# Editing a minibinder against 3-deoxy-manno-octulosonate cytidylyltransferase

The starting design was an 89-residue minibinder that laid its first two helices across a patch of helices and loops on its target, 3-deoxy-manno-octulosonate cytidylyltransferase from Planctomycetota.

Target sequence: MGAAASRSTIVIPARLASTRLPRKLLLRETGKTLLEHTYRAAQRATLPQGVLVAADCEEIADEVRRFGGRVQLTSPHCASGSDRVAEVALALENVDILVNVQGDEPEIRGESIDLAVKLLDCHPTAMMSTLATPIRTREQLLDPSCVKVVFDSSRRAMYFSRAPIPFARTWNDDLLQANPPLFYQHIGLYAYRREFLLTMPTLPRCAIEQVESLEQLRVLDAGYSILVGVIEEPTIGIDTPEDYQKFVARTLGD

Starting binder: ESVAQKIARKYAKMFFGLYKVGRRTGDEEQDQRNLRHMLAAYQRELAENGIDGSSLTEEEFVKLMFAPSPDADPEMDEEDRAARRRALR

Computed backbone of the complex, before any changes:
Amino acid sequence: MGAAASRSTIVIPARLASTRLPRKLLLRETGKTLLEHTYRAAQRATLPQGVLVAADCEEIADEVRRFGGRVQLTSPHCASGSDRVAEVALALENVDILVNVQGDEPEIRGESIDLAVKLLDCHPTAMMSTLATPIRTREQLLDPSCVKVVFDSSRRAMYFSRAPIPFARTWNDDLLQANPPLFYQHIGLYAYRREFLLTMPTLPRCAIEQVESLEQLRVLDAGYSILVGVIEEPTIGIDTPEDYQKFVARTLGD
Amino acid sequence: ESVAQKIARKYAKMFFGLYKVGRRTGDEEQDQRNLRHMLAAYQRELAENGIDGSSLTEEEFVKLMFAPSPDADPEMDEEDRAARRRALR
């Protein structure tokens, strides 16, 4: 393997419990579970060597085995999805980069996963990467569930916030149409260097992380860089029953 | 193996992982950041276990992290083993 080629793998942390849509990863109105859809979508990425589900229980693990996927049981007591990915990273000694793909992303694009890996391959000093997409509506910019990210000319994240950032001292709706874009939504897909991911549980929580409810802020607070890649066509994750029903409709027919 | 030894071995593994990445990039700021992060985390975990590590310097921490273990890591080269043995004295 040459110095420019990393060994990467996709990890899908999978918890059975989900608040807004109970047991959502096992819903199968399309004929496949939501988890299987995500697994197959993630397999379309070309840079990672494979996909591994990090399951919190045997019921999830049994479903992964049923559709022929790779799975590893992890503690049911992990505090976060990133902690669950770190747990499997301990066993993945021949992997340089891990990509955390959420189990509720049945339409995730392989190109998005590949971009996150490529950012780390091209920037050896960076420990993490993530993605963003342009914001083109004021509604989206003002929505606190839509996380905003500002990054510098070298693609390093400067801040993430639920507030509209950057602040426009004089607002004009044409700002939403700027080229290049001025406003970006954070897309919650991350790639990590394995060695850094293993240290993340030792990063102290910080006040701004708690105020914003954004775990990645502890990484910036500790002085580490997160690279941001831009994608133009993000996909919709499944969080509510309405999200799932729309996904079912798209999958079974227009 | 004592609690202190277990904690030291845990942090040595993490520090060496980050050290290898930083050495490959040549980024001295990243290396210093990794050192401060690991030392602070080590001291915090010692304190949580009733062990006083508050006076440990960065230089002493580096020597401790390079200390050889009784079961030498098979991937550790001879220079690393020698530096680790010196740090244990």
């Amino acid at each position: 393997m040459g110095a420019a080629a990393s060994r990467s793998t996709i990890v899908i942390p999978a918890r059975l419990a989900s608040t807004r849509l109970p047991r959502k990863l096992l819903l199968r109105e399309t004929g496949k579970t939501l988890l299987e859809h995500t697994y197959r979508a993630a397999q379309r990425a070309t840079l990672p060597q494979g996909v591994l589900v990090a399951a919190d229980c045997e019921e999830i693990a049994d479903e992964v085995r049923r559709f022929g996927g790779r799975v590893q049981l992890t503690s049911p007591h992990c505090a976060s999805g990133s902690d669950r990915v770190a747990e499997v990273a301990l066993a993945l000694e021949n992997v340089d980069i891990l990509v955390n793909v959420q189990g509720d992303e049945p339409e995730i694009r392989g190109e998005s996963i590949d971009l996150a890996v490529k950012l780390l391959d091209c920037h050896p000093t960076a420990m993490m990467s993530t993605l963003a997409t342009p914001i083109r509506t004021r509604e989206q910019l003002l929505d606190p569930s839509c996380v905003k990210v500002v990054f510098d000319s070298s693609r390093r994240a400067m801040y993430f916030s639920r507030a509209p950032i950057p602040f426009a001292r004089t607002w004009n709706d044409d700002l939403l149409q700027a080229n290049p874009p001025l406003f970006y939504q954070h897309i919650g897909l991350y790639a990590y260097r394995r060695e850094f991911l293993l240290t993340m549980p030792t990063l102290p929580r910080c006040a701004i992380e708690q105020v914003e409810s954004l775990e990645q802020l502890r990484v910036l607070d500790a002085g580490y860089s997160i690279l941001v890649g831009v994608i133009e066509e993000p996909t919709i994750g499944i969080d509510t029953p309405e999200d799932y029903q729309k996904f079912v409709a798209r999958t079974l027919g227009d | 193996e004592s609690v202190a030894q277990k904690i030291a071995r845990k942090y040595a593994k993490m520090f060496f992982g980050l050290y290898k990445v930083g050495r490959r990039t040549g980024d001295e700021e990243q290396d210093q950041r990794n050192l401060r992060h690991m030392l602070a985390a080590y001291q915090r975990e010692l304190a949580e276990n009733g062990i006083d590590g508050s006076s440990l310097t960065e230089e002493e921490f580096v020597k401790l992290m390079f200390a050889p273990s009784p079961d030498a890591d098979p991937e550790m080269d001879e220079e690393d083993r020698a530096a680790r043995r010196r740090a244990l004295r």

Along binder helix 1, Y11, M14 and L18 covered the target's F196, T199 and T202, while V21 and T25 reached toward the target's P124–M127 loop. On binder helix 2, R33, N34 and H37 gathered around target Y224. All structures and outcomes here came from computation, not measurement. Each design was built on, and compared with, the best so far, called the incumbent.

## R33W

R33W was predicted to be helpful and gave a new incumbent. The arginine had hydrogen-bonded to the backbone of target G223, whereas tryptophan lay against target P204 and A222, a plausible seat for a nonpolar ring. The binder also shifted, bringing its K13 and K20 onto target L90 and E195 and loosening its L18, so the benefit may not have been local.

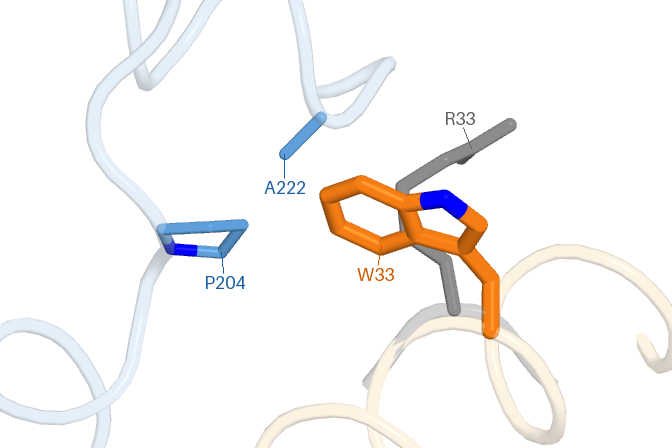
R33W beside target P204 and A222, with the old binder overlaid on the new pose (old side chain gray, new orange, target residues blue). Only one of the repeated predictions is pictured each time, with dashes for its possible hydrogen bonds; a bond that most other predictions lack is treated as absent in the text.

## T25E

T25E was predicted to be very harmful. The threonine had only grazed target T125, M127 and Y224, and with glutamate the binder could not be placed reliably. A longer, charged side chain may have fitted poorly among these uncharged neighbours.

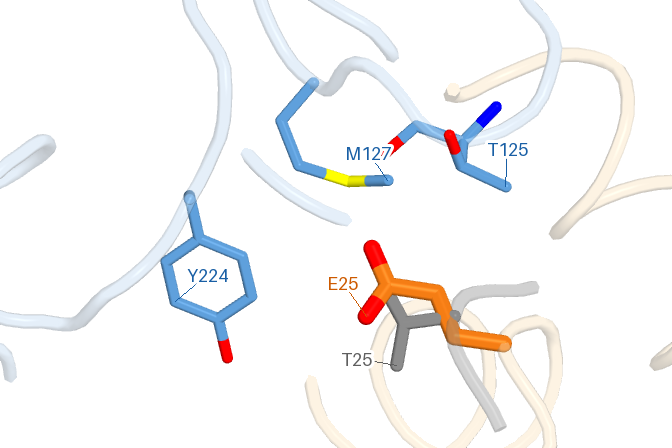
T25E overlaid on the earlier pose, near target T125, M127 and Y224.

## K13W and A41S

Together, K13W and A41S were predicted to be strongly harmful. Binder K13 had rested on target L90, and binder A41 on target T202. No convincing complex emerged, and either the ring's bulk or the serine's polarity could have been responsible.

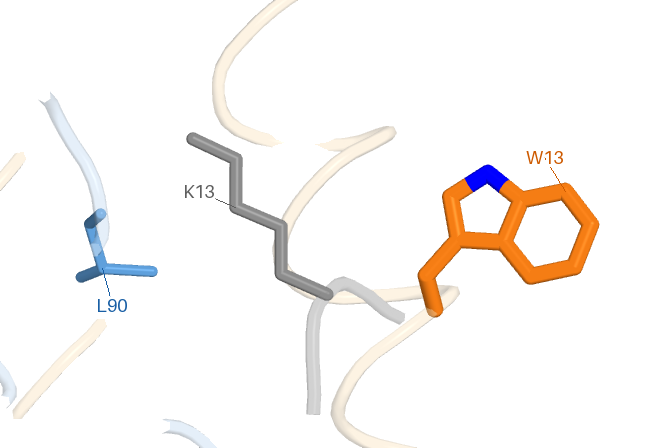
K13W beside target L90.

## H37S and A72D

The prediction for H37S with A72D was very harmful. Binder H37 had leaned on target P204, while binder A72 had no stable contact. The pose became uncertain, perhaps because serine could not reach the proline, though A72D may have contributed.

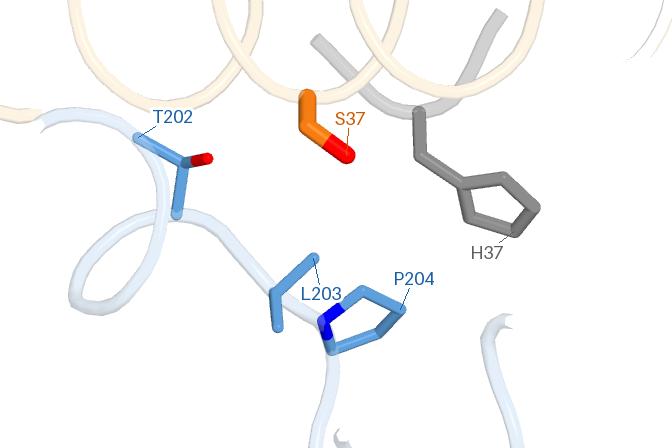
H37S with target T202, L203 and P204.

## N34Q

N34Q was predicted to be very helpful and was carried forward. Glutamine kept asparagine's hydrogen bond and packing with target Y224, added hydrogen bonds to the side chain and backbone of target T199, and touched target L203. Its extra methylene probably let the amide bridge these parts of the site. Elsewhere, binder K13 gained a salt bridge with target E93.

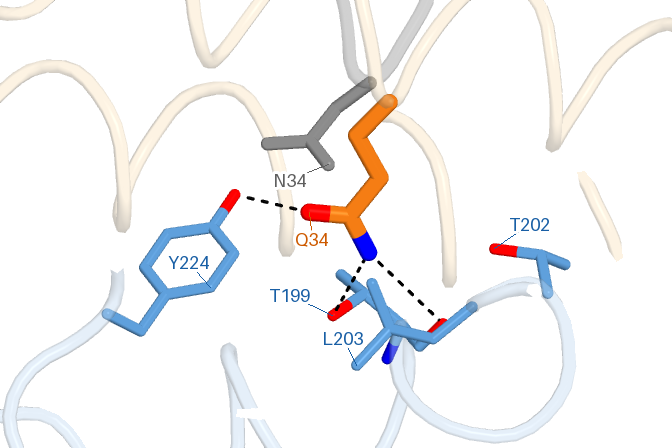
N34Q among target T199, T202, L203 and Y224.

## E75D

E75D was predicted to be harmless but no real gain, so the incumbent stayed. Aspartate still touched target E93 but gave up both a salt bridge with target R194 and a close approach to E93's like charge. The lost attraction and relieved repulsion may have cancelled.

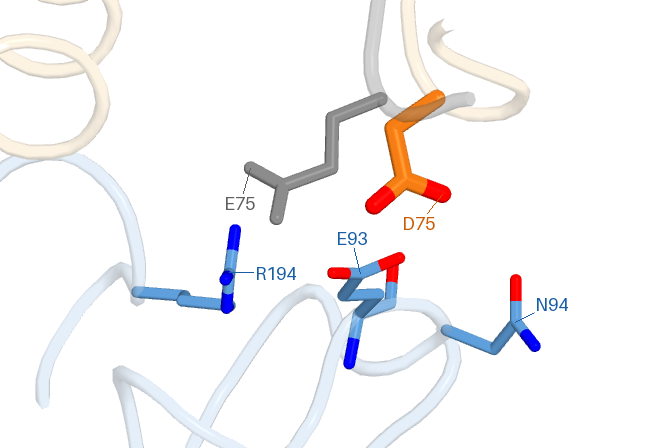
E75D near target E93, N94 and R194.

## L18R and M38G

Combining L18R with M38G was predicted to be severely harmful, leaving no dependable pose. Binder L18 had brushed target E195, T199 and Y224, and binder M38 had covered target T199 and T202. Arginine may have put a charge in a sheltered spot, while glycine removed a side chain and tends to weaken helices. Their effects could not be separated.

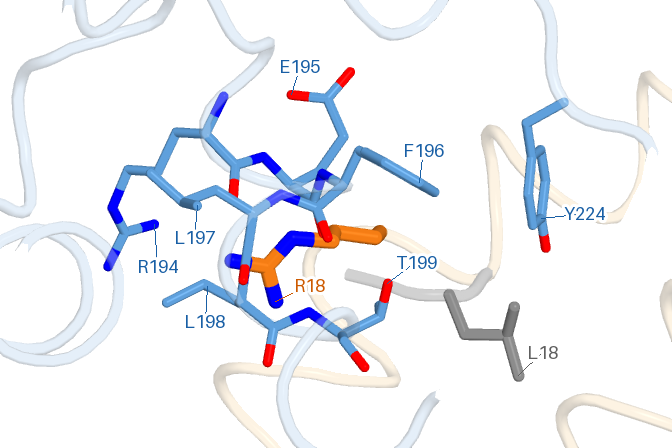
L18R overlaid on the earlier pose, near target R194–T199 and Y224.

## K13Y and R24W

K13Y with R24W was predicted to be very harmful. Binder K13 had hydrogen-bonded to the backbone of target L90 and paired with target E93. Binder R24 had likewise engaged the target's P124 backbone and E195, while lying against target M127 and the like-charged R193. Neither aromatic replacement could form a salt bridge, which may explain why no trustworthy pose remained.

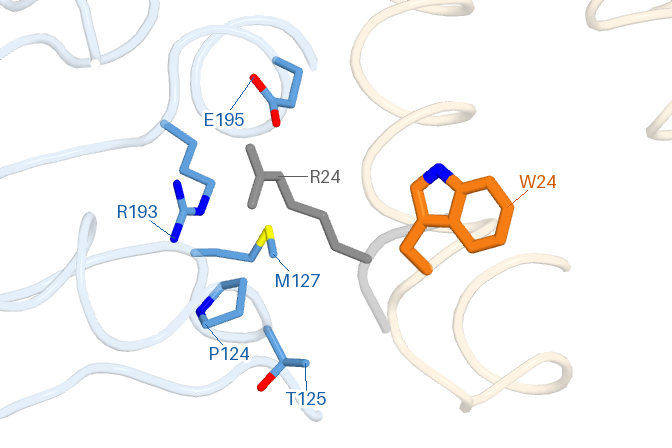
R24W overlaid on the earlier pose, near target P124, M127, R193 and E195.

## R24M

On its own, R24M was predicted to be strongly harmful. Methionine kept contact with target M127 but lost the links to target P124 and E195, and binder K13 and Q34 lost hydrogen bonds to the target's backbone. Nonpolar packing apparently could not replace arginine's charged tip.

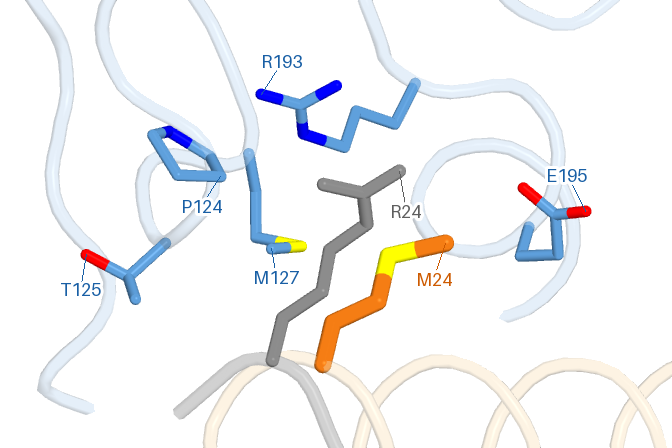
R24M with target P124, M127, R193 and E195.

## R24V

The R24V edit was predicted to be very harmful. Valine touched only target T125 and kept none of arginine's partners, suggesting that this position needed reach as well as charge.

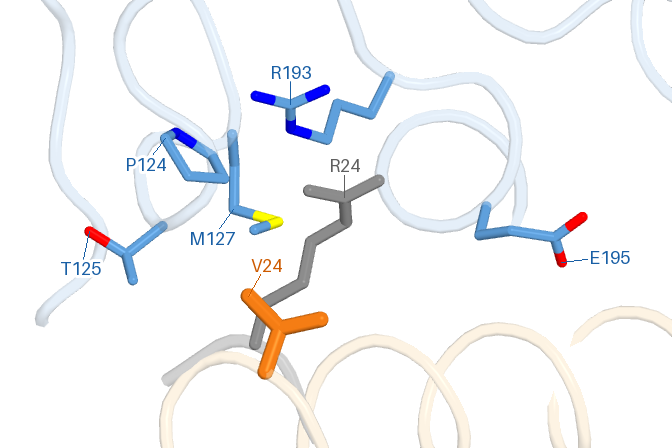
R24V with target P124, T125, M127, R193 and E195.

## K20Y and H37S

Pairing K20Y with H37S was predicted to be severely harmful. Binder K20 had lain against target E195, and binder H37 against target P204. The new design could not be positioned with confidence. Both designs containing H37S had now fared badly, though neither isolated it.

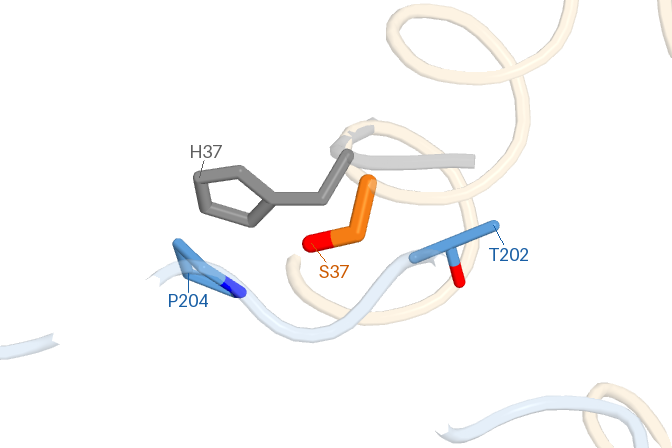
H37S overlaid on the earlier pose, beside target T202 and P204.

## K20F

K20F was predicted to be strongly harmful. Phenylalanine still touched target E195, but a neutral ring probably suited that acidic neighbour less than lysine had. Binder K13 also lost its salt bridge with target E93, and binder Q34 its hydrogen bond to the backbone of target T199.

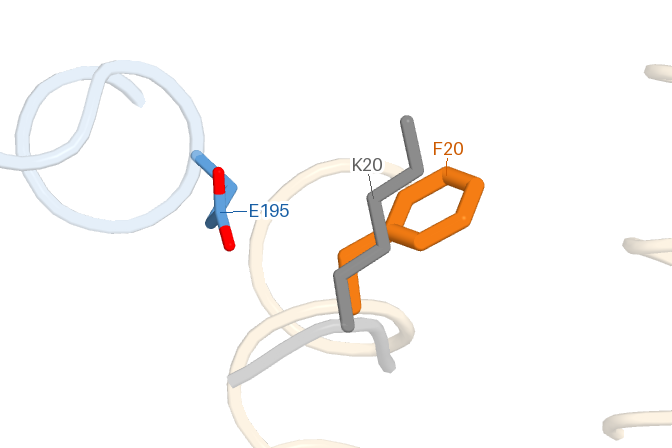
K20F beside target E195.

## F16L and P74A

Together, F16L and P74A were predicted to be helpful, and both entered the incumbent. Binder position 16 had no stable target contact before or after, and alanine dropped the proline's faint touch on target E93. The binder even lost K13's salt bridge and Q34's bond to the target T199 backbone, so the contacts did not explain the gain.

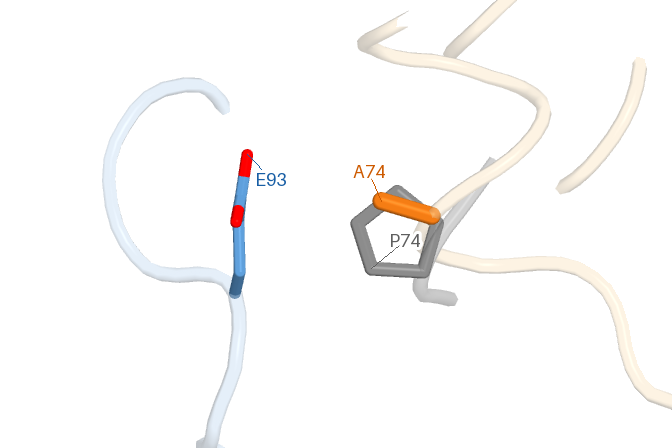
P74A near target E93.

## L18K

L18K was predicted to be very harmful. Leucine had only skimmed target E195, T199 and Y224, yet lysine left no reliable pose. As with the earlier arginine, the likely difficulty was shielding a charge from water inside the interface.

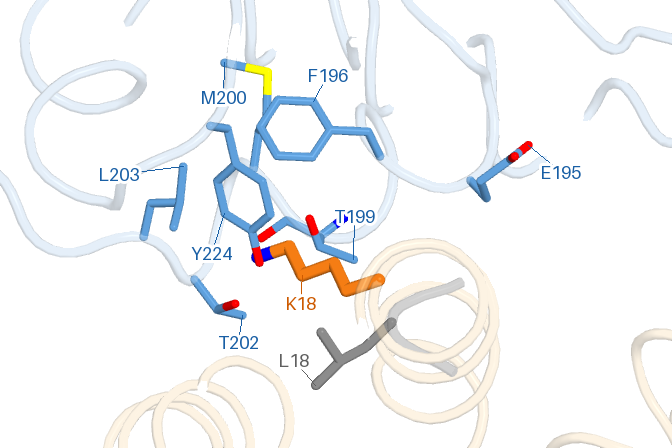
L18K overlaid on the earlier pose, near target E195, F196, T199 and Y224.

## Y19R and W33R

Y19R with W33R was predicted to be helpful, and both were kept. Binder position 19 made no lasting target contact either way. The restored R33 just grazed target A222, where tryptophan had covered target L203, P204 and A222. Binder K13 regained its salt bridge with target E93, but binder Q34 lost its hydrogen bonds to target T199 and Y224. These mixed changes offered no clear explanation, and neither edit could be credited alone.

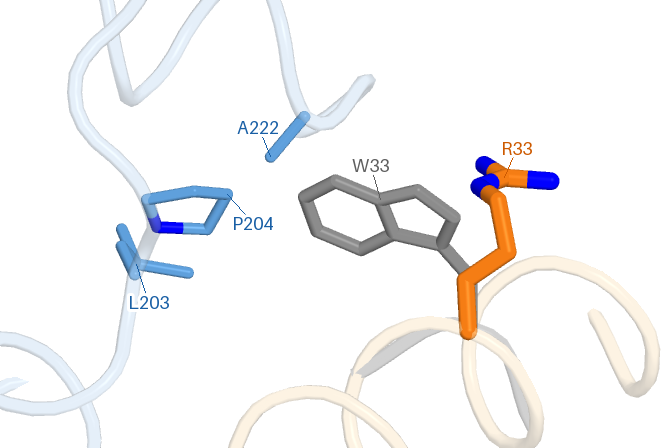
W33R beside target L203, P204 and A222.

## R24D and E75A

R24D with E75A was predicted to be severely harmful. Neither new side chain held a target contact, so the salt bridges with target E195 and R194 disappeared. The binder shifted, taking its K10 and K13 off target L90. The other edits at binder position 24 suggested that losing arginine was enough, although E75A may have added to the damage.

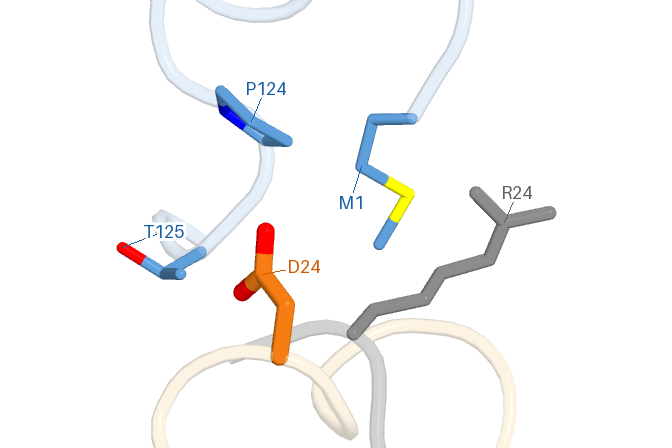
R24D near target M1, P124 and T125, with the old binder overlaid on the new pose.

## The final design

The best design carried F16L, Y19R, N34Q and P74A, with position 33 back to arginine. It had a confidently modelled interface and was predicted to be far better than the start.

Final binder: ESVAQKIARKYAKMFLGLRKVGRRTGDEEQDQRQLRHMLAAYQRELAENGIDGSSLTEEEFVKLMFAPSPDADAEMDEEDRAARRRALR

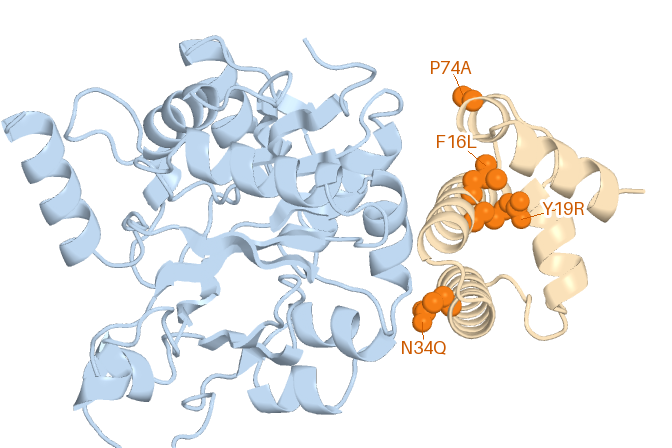
The final complex, with the target pale blue, the binder pale orange and side chains that differ from the start as orange spheres.

## What this target wants from a binder

On binder helix 1, the predictions favored long, positive side chains: K13 facing target L90 and E93, and K20 and R24 facing target E195. The case for R24 was firmest, since every replacement did much worse. Between them, the binder's nonpolar M14, L18 and V21 covered the target around P201, T199 and F196.

On binder helix 2, the predictions favored glutamine over asparagine at 34, against target Y224, although its hydrogen bonds did not persist. Binder H37 on target P204, and binder M38 and A41 near target T202, seemed worth keeping, on evidence from paired edits only. Binder position 33 accommodated arginine or tryptophan, and 75 either acidic residue.

The predictions argued against a positive charge at binder position 18, glutamate at 25, an aromatic ring at 20 and, less certainly, one at 13.